# Reading substitutions in a minibinder against a NIPSNAP protein

The target is a bacterial NIPSNAP domain-containing protein.

Target sequence: MIYELRVYRVTPGRMQEVLDRFEKIVFRYWEKYDIRPAGFWTTVIGECHLDLHQILVWESLADREEKWSAIMSDADFKAEMALTERNGVLVSSVTNTIMAPTRFSKMQ

Starting binder sequence: GPLPPSLQRAQREILDDLRAIGPLARDPAGVARIAAKLRRAMDEEPGFLGRFADSLDDADRQRLWRVIQRAARDYDDARLRQWV

Predicted structure:
């Protein structure tokens, strides 16, 4: 497996809306497209207090491209996501790093 | 199945260009040329870029990733920005 660390820069004061969006919308579509998260973390101490950290699990970059393009082309997903930002953006940027496990990682 | 001969040639050309441009991808014309070849291949064969990236060793994959990031961020390539 390969792992993608995504760091979302959340608009000040809007973290609960981002968390709600994942629970109420995003996870249904991730189940539909077999997109699997390893976890989510808010920042206790770090570069920016407004960051949400997420790790996704992929079989390969080809697997990622197939699944990610499918969800990003889903009209219902796009419509539901757009509704959550009708009063302004929730996330100003996302950075990512794609990582391979070491031999001693519990997740392989 | 196997890629068409035209895409096999595109893979070799892109790899040659990636190695020529260097690890920092400082040549804007080189980045634009590679980005254009990637977009053409992606249009011709769904899933091309992911499979190409999977086939590369670590050094060449880092070269590819650097070019994609520069094209997406510094040169506003919407297609490659969507892939990132």
């Amino acid at each position: 497996m390969i792992y993608e660390l995504r760091v979302y820069r959340v608009t000040p004061g809007r973290m609960q809306e981002v968390l709600d969006r994942f629970e109420k919308i995003v996870f249904r579509y991730w189940e539909k497209y077999d997109i699997r998260p390893a976890g989510f973390w808010t920042t206790v101490i770090g570069e920016c207090h407004l960051d949400l950290h997420q790790i996704l699990v992929w079989e390969s970059l080809a697997d990622r491209e197939e699944k990610w393009s499918a969800i990003m082309s889903d009209a219902d997903f796009k419509a539901e996501m757009a509704l959550t930002e009708r009063n302004g953006v929730l996330v100003s940027s996302v950075t990512n790093t794609i990582m391979a496990p070491t031999r001693f990682s519990k997740m392989q | 199945g196997p890629l068409p001969p035209s895409l096999q040639r595109a893979q070799r050309e892109i790899l040659d260009d990636l190695r020529a441009i260097g690890p920092l991808a400082r040549d804007p014309a080189g980045v634009a040329r590679i980005a254009a070849k990637l977009r053409r291949a992606m249009d011709e064969e769904p899933g091309f870029l992911g499979r190409f990236a999977d086939s590369l060793d670590d050094a060449d994959r880092q070269r590819l990733w650097r070019v994609i990031q520069r094209a997406a961020r510094d040169y506003d390539d919407a297609r490659l920005r969507q892939w990132v």

Every structure and every effect on binding here is a computed prediction, not a measurement.

## Round 1: G47Y/A53R

Say we engineer G47Y/A53R into the binder: gain, loss, or no real change? A large predicted loss, so the starting design remains our baseline. Binder G47, in a loop, grazes target E65, while A53 in helix 3 grazes target L61. With both enlarged, no reliable bound arrangement emerges. Crowding is plausible, but we cannot blame either substitution individually.

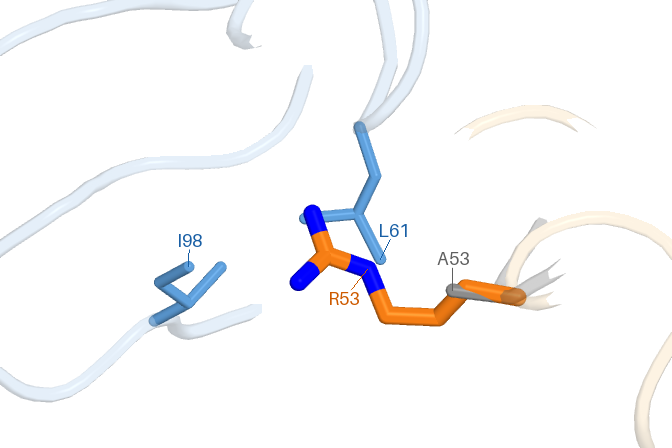
A53R overlaid on the earlier pose near target L61 and I98, with the old side chain gray, the new one orange and target residues blue. In every panel, a dashed line is a polar contact in that particular model; the text goes by what most predictions agree on, which may be fewer bonds.

## Round 2: G47Y/L49H

Could G47Y/L49H give the binder a tighter hold? No, the predicted hold is far looser. Binder G47 and nearby L49, in helix 3, both lie at the fringe of target E65. With rings at both positions, the binder's placement becomes uncertain. Tyrosine 47 recurs here, but again has company.

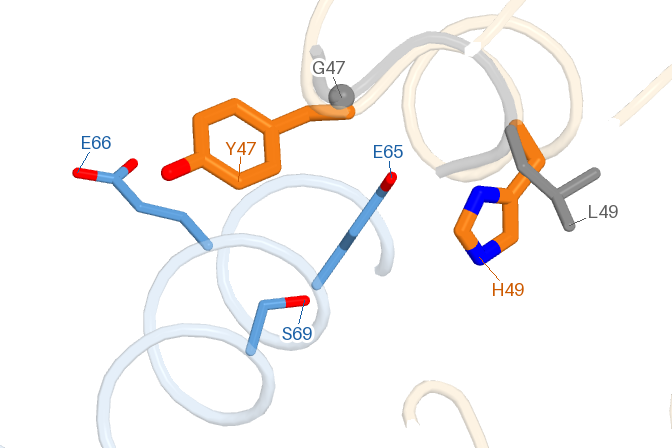
G47Y/L49H with target E65, E66 and S69.

## Round 3: A53Y

Before A53Y goes on an order sheet, does it hurt binding? Yes, predicted binding suffers badly. The binder's alanine only brushes target L61, yet tyrosine alone leaves no convincing complex. A light contact may mark a tight space, with room for a methyl group but not an aromatic ring.

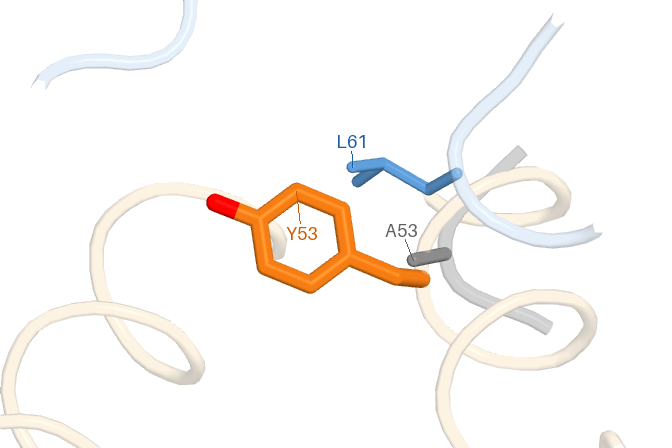
A53Y beside target L61.

## Round 4: D54N/W83Y

Suppose we make D54N/W83Y: does binding rise, fall, or stay put? It is predicted to fall steeply. Binder D54, in helix 3, rests against target S60 and L61 and hydrogen-bonds to the backbone of L61 and A62. Binder W83, in helix 5, packs against and hydrogen-bonds to target E65, and makes a backbone hydrogen bond to target R64. Both substitutions look conservative, yet together they leave no dependable pose.

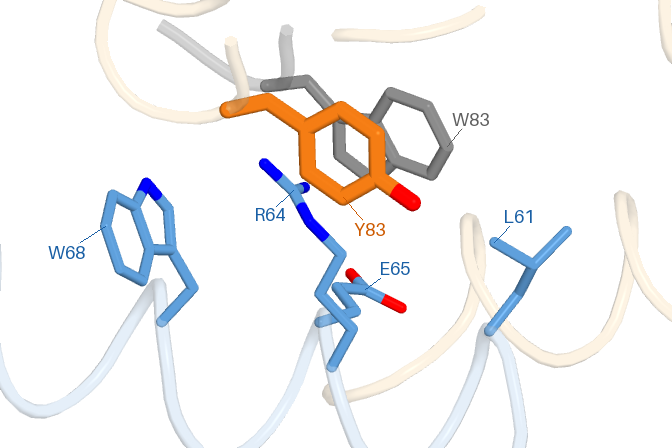
W83Y with target L61, R64, E65 and W68.

## Round 5: L49H/D54L/W65K

Might L49H/D54L/W65K strengthen the grip? No, the modelled grip is much weaker. Binder L49 skims target E65, and binder W65, in helix 4, skims target N96. Of the replaced residues, D54 has the most to lose, since leucine's side chain cannot hydrogen-bond. The variant cannot be placed reliably, so that remains a suspicion.

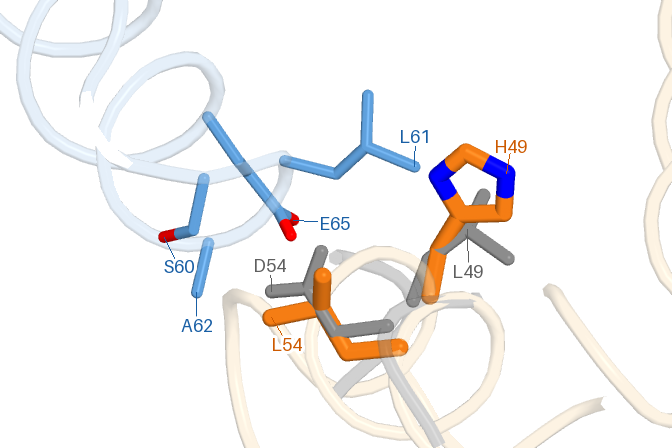
D54L and L49H overlaid on the earlier pose, with target S60, L61, A62 and E65.

## Round 6: L24D/G47L

Would ordering L24D/G47L cost us binding? No, it is predicted to help, and both substitutions enter the baseline. Where binder G47 hardly reached target E65, L47 lies against E65 and E66. Glutamate has a nonpolar stretch below its charged tip, which leucine can plausibly cover. Binder loop position 24 makes no lasting target contact before or after, so L47 is the likelier contributor, though it is not tested alone.

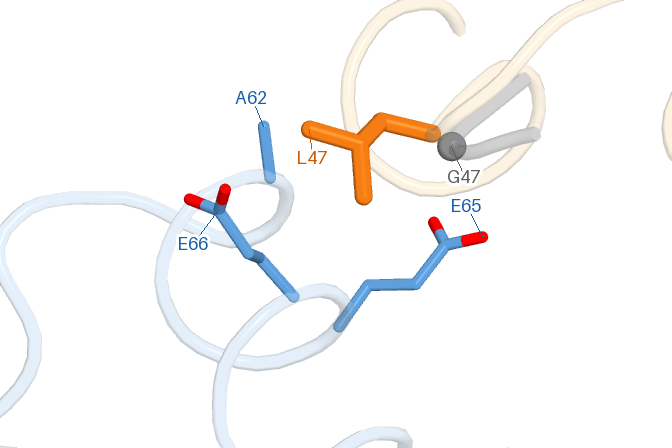
G47L with target A62, E65 and E66.

## Round 7: G50V

Say we introduce G50V: gain, loss, or little difference? A large computed loss. Binder G50, in helix 3, makes a backbone hydrogen bond to target E65, whereas the valine variant finds no trustworthy fit. Glycine lets a helix approach its partner closely, and a branched side chain probably blocks that approach.

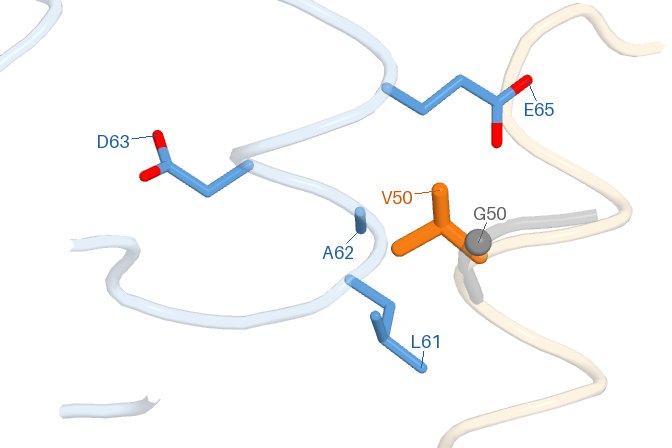
G50V overlaid on the earlier pose, with target L61, A62, D63 and E65.

## Round 8: W83Q/V84L

Could W83Q/V84L tighten the hold? No, a looser hold is expected. Binder Q83 keeps the backbone hydrogen bond to target R64 but loses tryptophan's packing and hydrogen bond with E65. At the binder's tip, L84 retains backbone bonds to target R64 and N96 and adds one to R6.

Elsewhere, binder L49 and Q82 gain backbone bonds to target E65 and W68 respectively, and binder R61 settles against target L61. These additions apparently fail to compensate, perhaps because the tryptophan ring matters more.

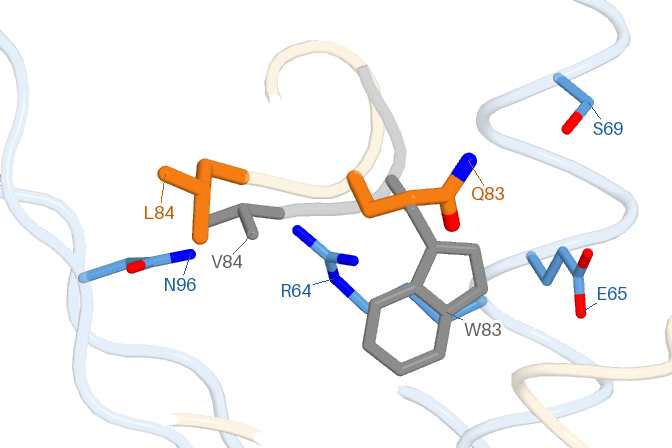
W83Q/V84L with target R64, E65, S69 and N96.

## Round 9: D54L

Before we order D54L by itself, does it do harm? Yes, predicted binding drops sharply. The binder's contacts with target S60, L61 and A62 give way to an uncertain pose. Target L61 and A62 begin a helix, where exposed backbone NH groups typically welcome a negative charge. Aspartate probably caps that helix end, which leucine, despite its similar size, cannot do.

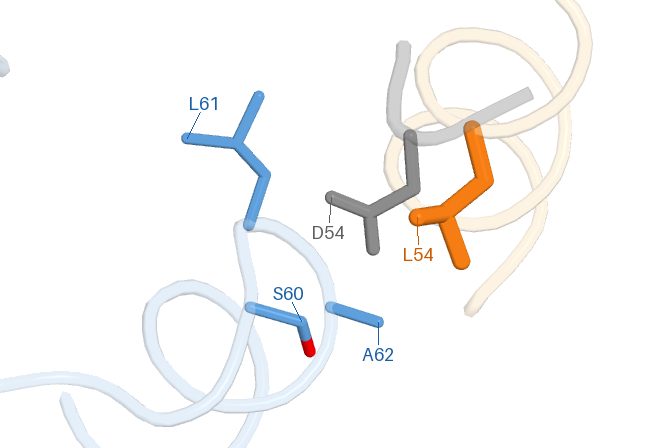
D54L overlaid on the earlier pose, with target S60, L61 and A62.

## Round 10: E45Q

Suppose we build in E45Q: better binding, worse, or the same? Better, by prediction, and Q45 joins the baseline. This binder loop position has no persistent target contact as either residue, so contacts do not explain the gain. Removing a negative charge might ease repulsion from target E65 and E66.

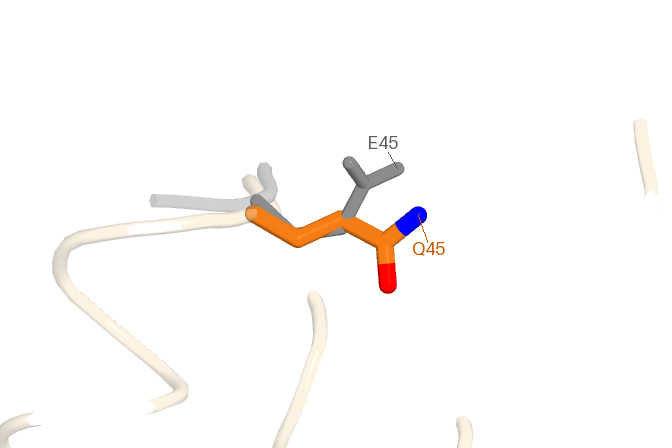
E45Q, with no target residue close enough to draw.

## Round 11: L49M/R61I

Can L49M/R61I secure a firmer grip? No, the computed grip weakens. Binder M49 merely brushes target E65, as leucine did. In helix 4, binder R61 leans on target L61, and isoleucine loses that contact, perhaps for lack of reach. Packing also disappears between binder A53 and target L61, and between binder W65 and target N96.

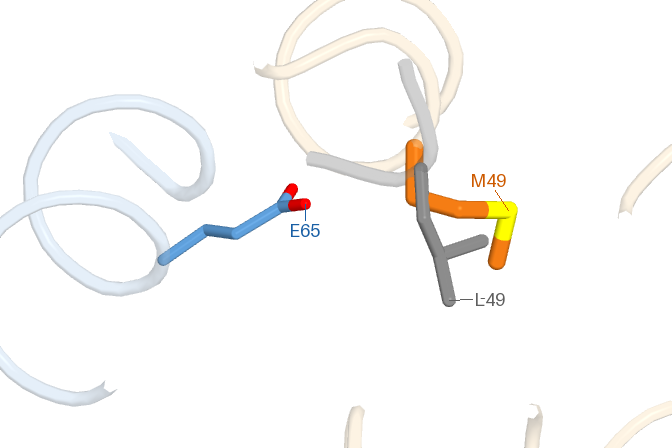
L49M beside target E65.

## Round 12: Q11R/R40P/Y75M

If Q11R/R40P/Y75M goes on the order sheet, does binding suffer? No, predicted binding improves, and all three carry forward. These positions, in binder helices 1, 2 and 4, do not steadily touch the target before or after. The contacts offer no explanation, and since proline often disrupts helices, this makes a poor general recipe.

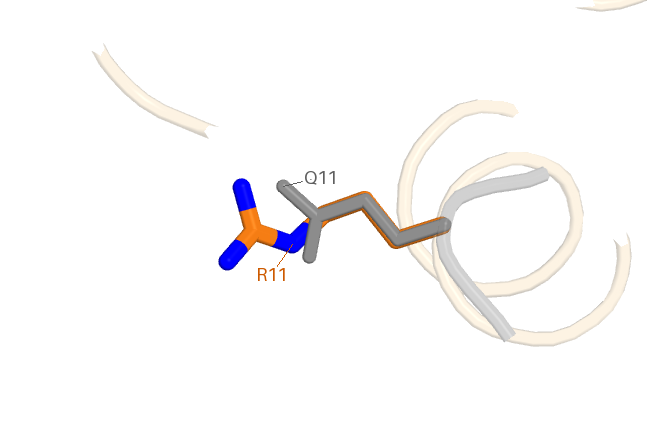
Q11R, with no target residue within drawing range.

## Round 13: R51H/D54M

Say we install R51H/D54M: gain, loss, or neither? A heavy predicted loss, with no credible docking. Binder R51, in helix 3, only grazes target A62, while D54 bonds to the target backbone there. Methionine cannot replace that carboxylate chemistry, consistent with D54L, although histidine may contribute.

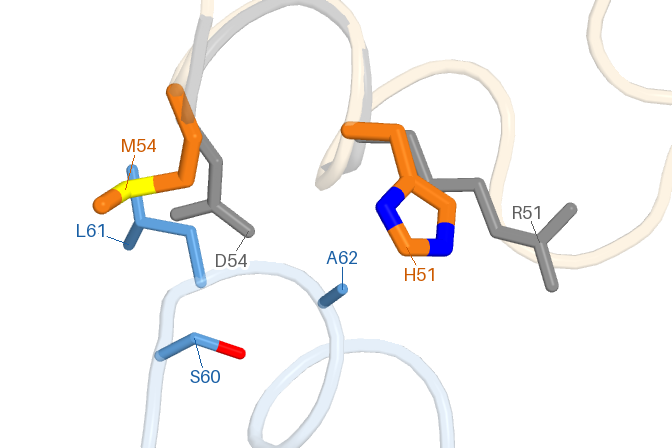
R51H/D54M with target S60, L61 and A62.

## Round 14: G50L/D54K/Q82Y

Could G50L/D54K/Q82Y make the binder cling more tightly? No, its modelled hold is far looser and its position unresolved. In the baseline, binder Q82 in helix 5 rests on target M72. Tyrosine's effect there is hard to judge, because leucine probably crowds binder position 50 while lysine reverses the charge at 54.

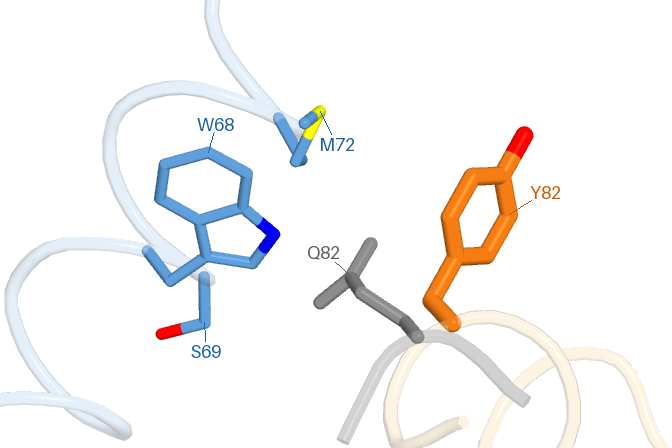
Q82Y overlaid on the earlier pose, with target W68, S69 and M72.

## Round 15: L47S/F48V/D54Y

Before ordering L47S/F48V/D54Y, should we expect damage? Yes, severe damage to predicted binding, with no settled pose. Serine removes the binder leucine lying against target E65 and E66, and tyrosine replaces the apparent helix cap. Binder F48, in helix 3, scarcely meets target E65 but might support the fold. Any of these could matter.

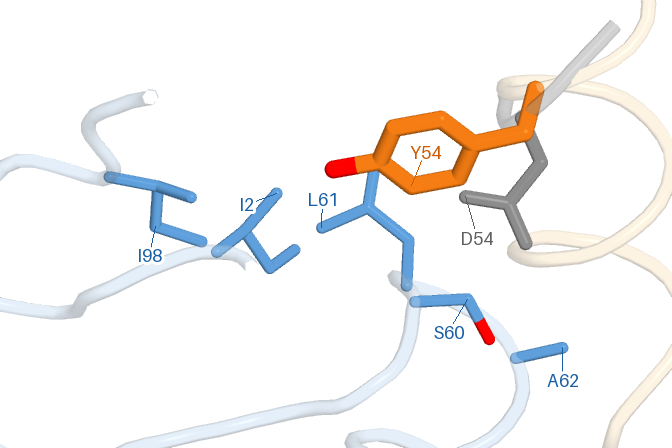
D54Y overlaid on the earlier pose, with target I2, S60, L61, A62 and I98.

## Round 16: R51Q/A53G/D54N

Imagine R51Q/A53G/D54N in the binder: up, down, or level? Predicted binding goes far down, and the complex is poorly defined. Binder R51 is marginal at target A62, but A53 now nestles against target L61, and glycine removes its methyl group. Asparagine keeps aspartate's shape without its charge, hinting that charge matters, though D54N is never tested alone.

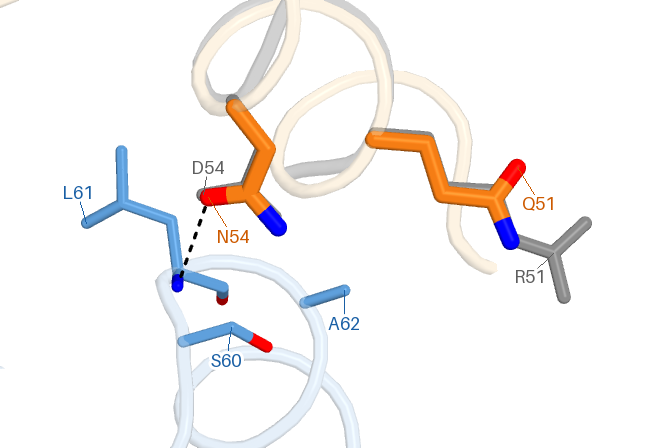
D54N and R51Q with target S60, L61 and A62.

## Round 17: A35V/I68V

Might A35V/I68V give a tighter hold? Yes, the predicted hold is tighter, and this becomes the baseline. Neither position, in binder helices 2 and 4, keeps contact with the target before or after. Adjusted packing within the binder is conceivable, but the interface contacts supply no reason.

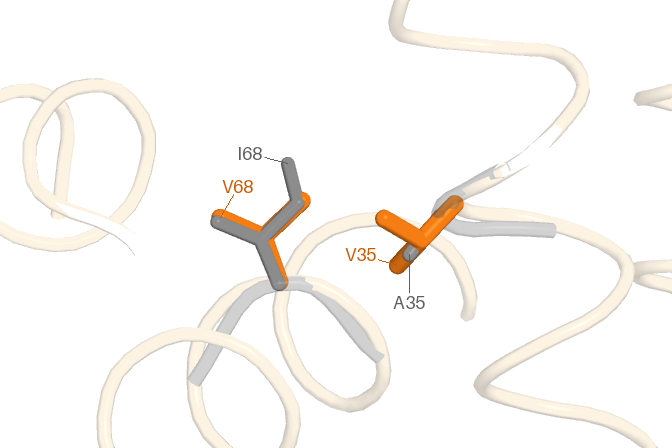
A35V/I68V, with no target residue near enough to show.

## Round 18: E44A/L49F

Would putting E44A/L49F on order hurt binding? Yes, greatly, by prediction. Binder position 44, in helix 2, still lacks steady target contact, and F49 skims target E65 as leucine did.

The contacts shift farther away. Binder W83 gains packing against target L61 and R64, but loses its backbone bond to R64 while binder Q82 gains one. Binder R61 no longer rests on target L61, nor Q82 on target M72. The substitutions may alter how the whole binder sits.

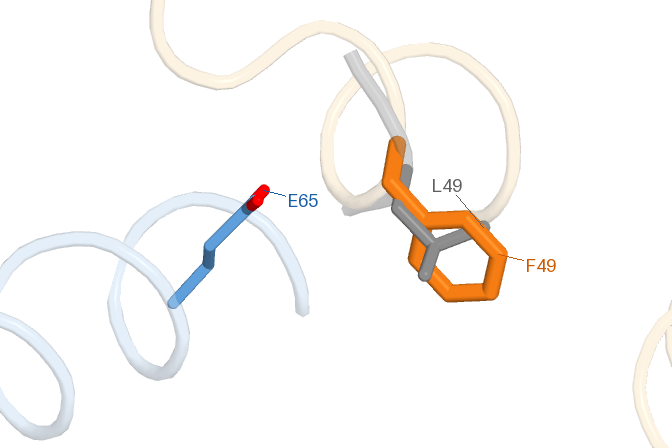
L49F beside target E65.

## What the predictions favor

The best design comes from round 17 and is predicted to bind far better than the start. It carries Q11R/L24D/A35V/R40P/E45Q/G47L/I68V/Y75M.

Final binder sequence: GPLPPSLQRARREILDDLRAIGPDARDPAGVARIVAKLRPAMDEQPLFLGRFADSLDDADRQRLWRVVQRAARDMDDARLRQWV

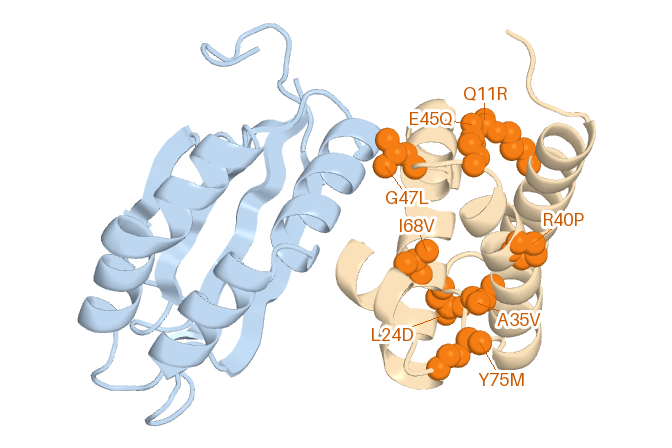
The final complex, with the target pale blue, the binder pale orange and side chains that differ from the start as orange spheres.

The confidently modelled interface centers on the target helix beginning at L61. The predictions favor aspartate at binder position 54 to meet that helix's backbone, glycine at 50 for a close approach to target E65, and alanine at 53 against target L61. Single substitutions support all three choices.

Evidence elsewhere comes from combined substitutions. It favors binder L47 against target E65 and E66, W83 at target R64 and E65, the long R61 side chain against target L61, and keeping L49. Binder W65 on target N96 and I98, Q82 on target M72, and a backbone bond between V84 and target R64 complete the interface, though their individual worth is untested.

The predictions argue against adding bulk at binder positions 50 and 53, replacing D54, or treating extra contacts as proof of improvement. They favor preserving this close-fitting core, adding nonpolar packing at position 47, and exploring positions away from the target, where most of the retained substitutions lie.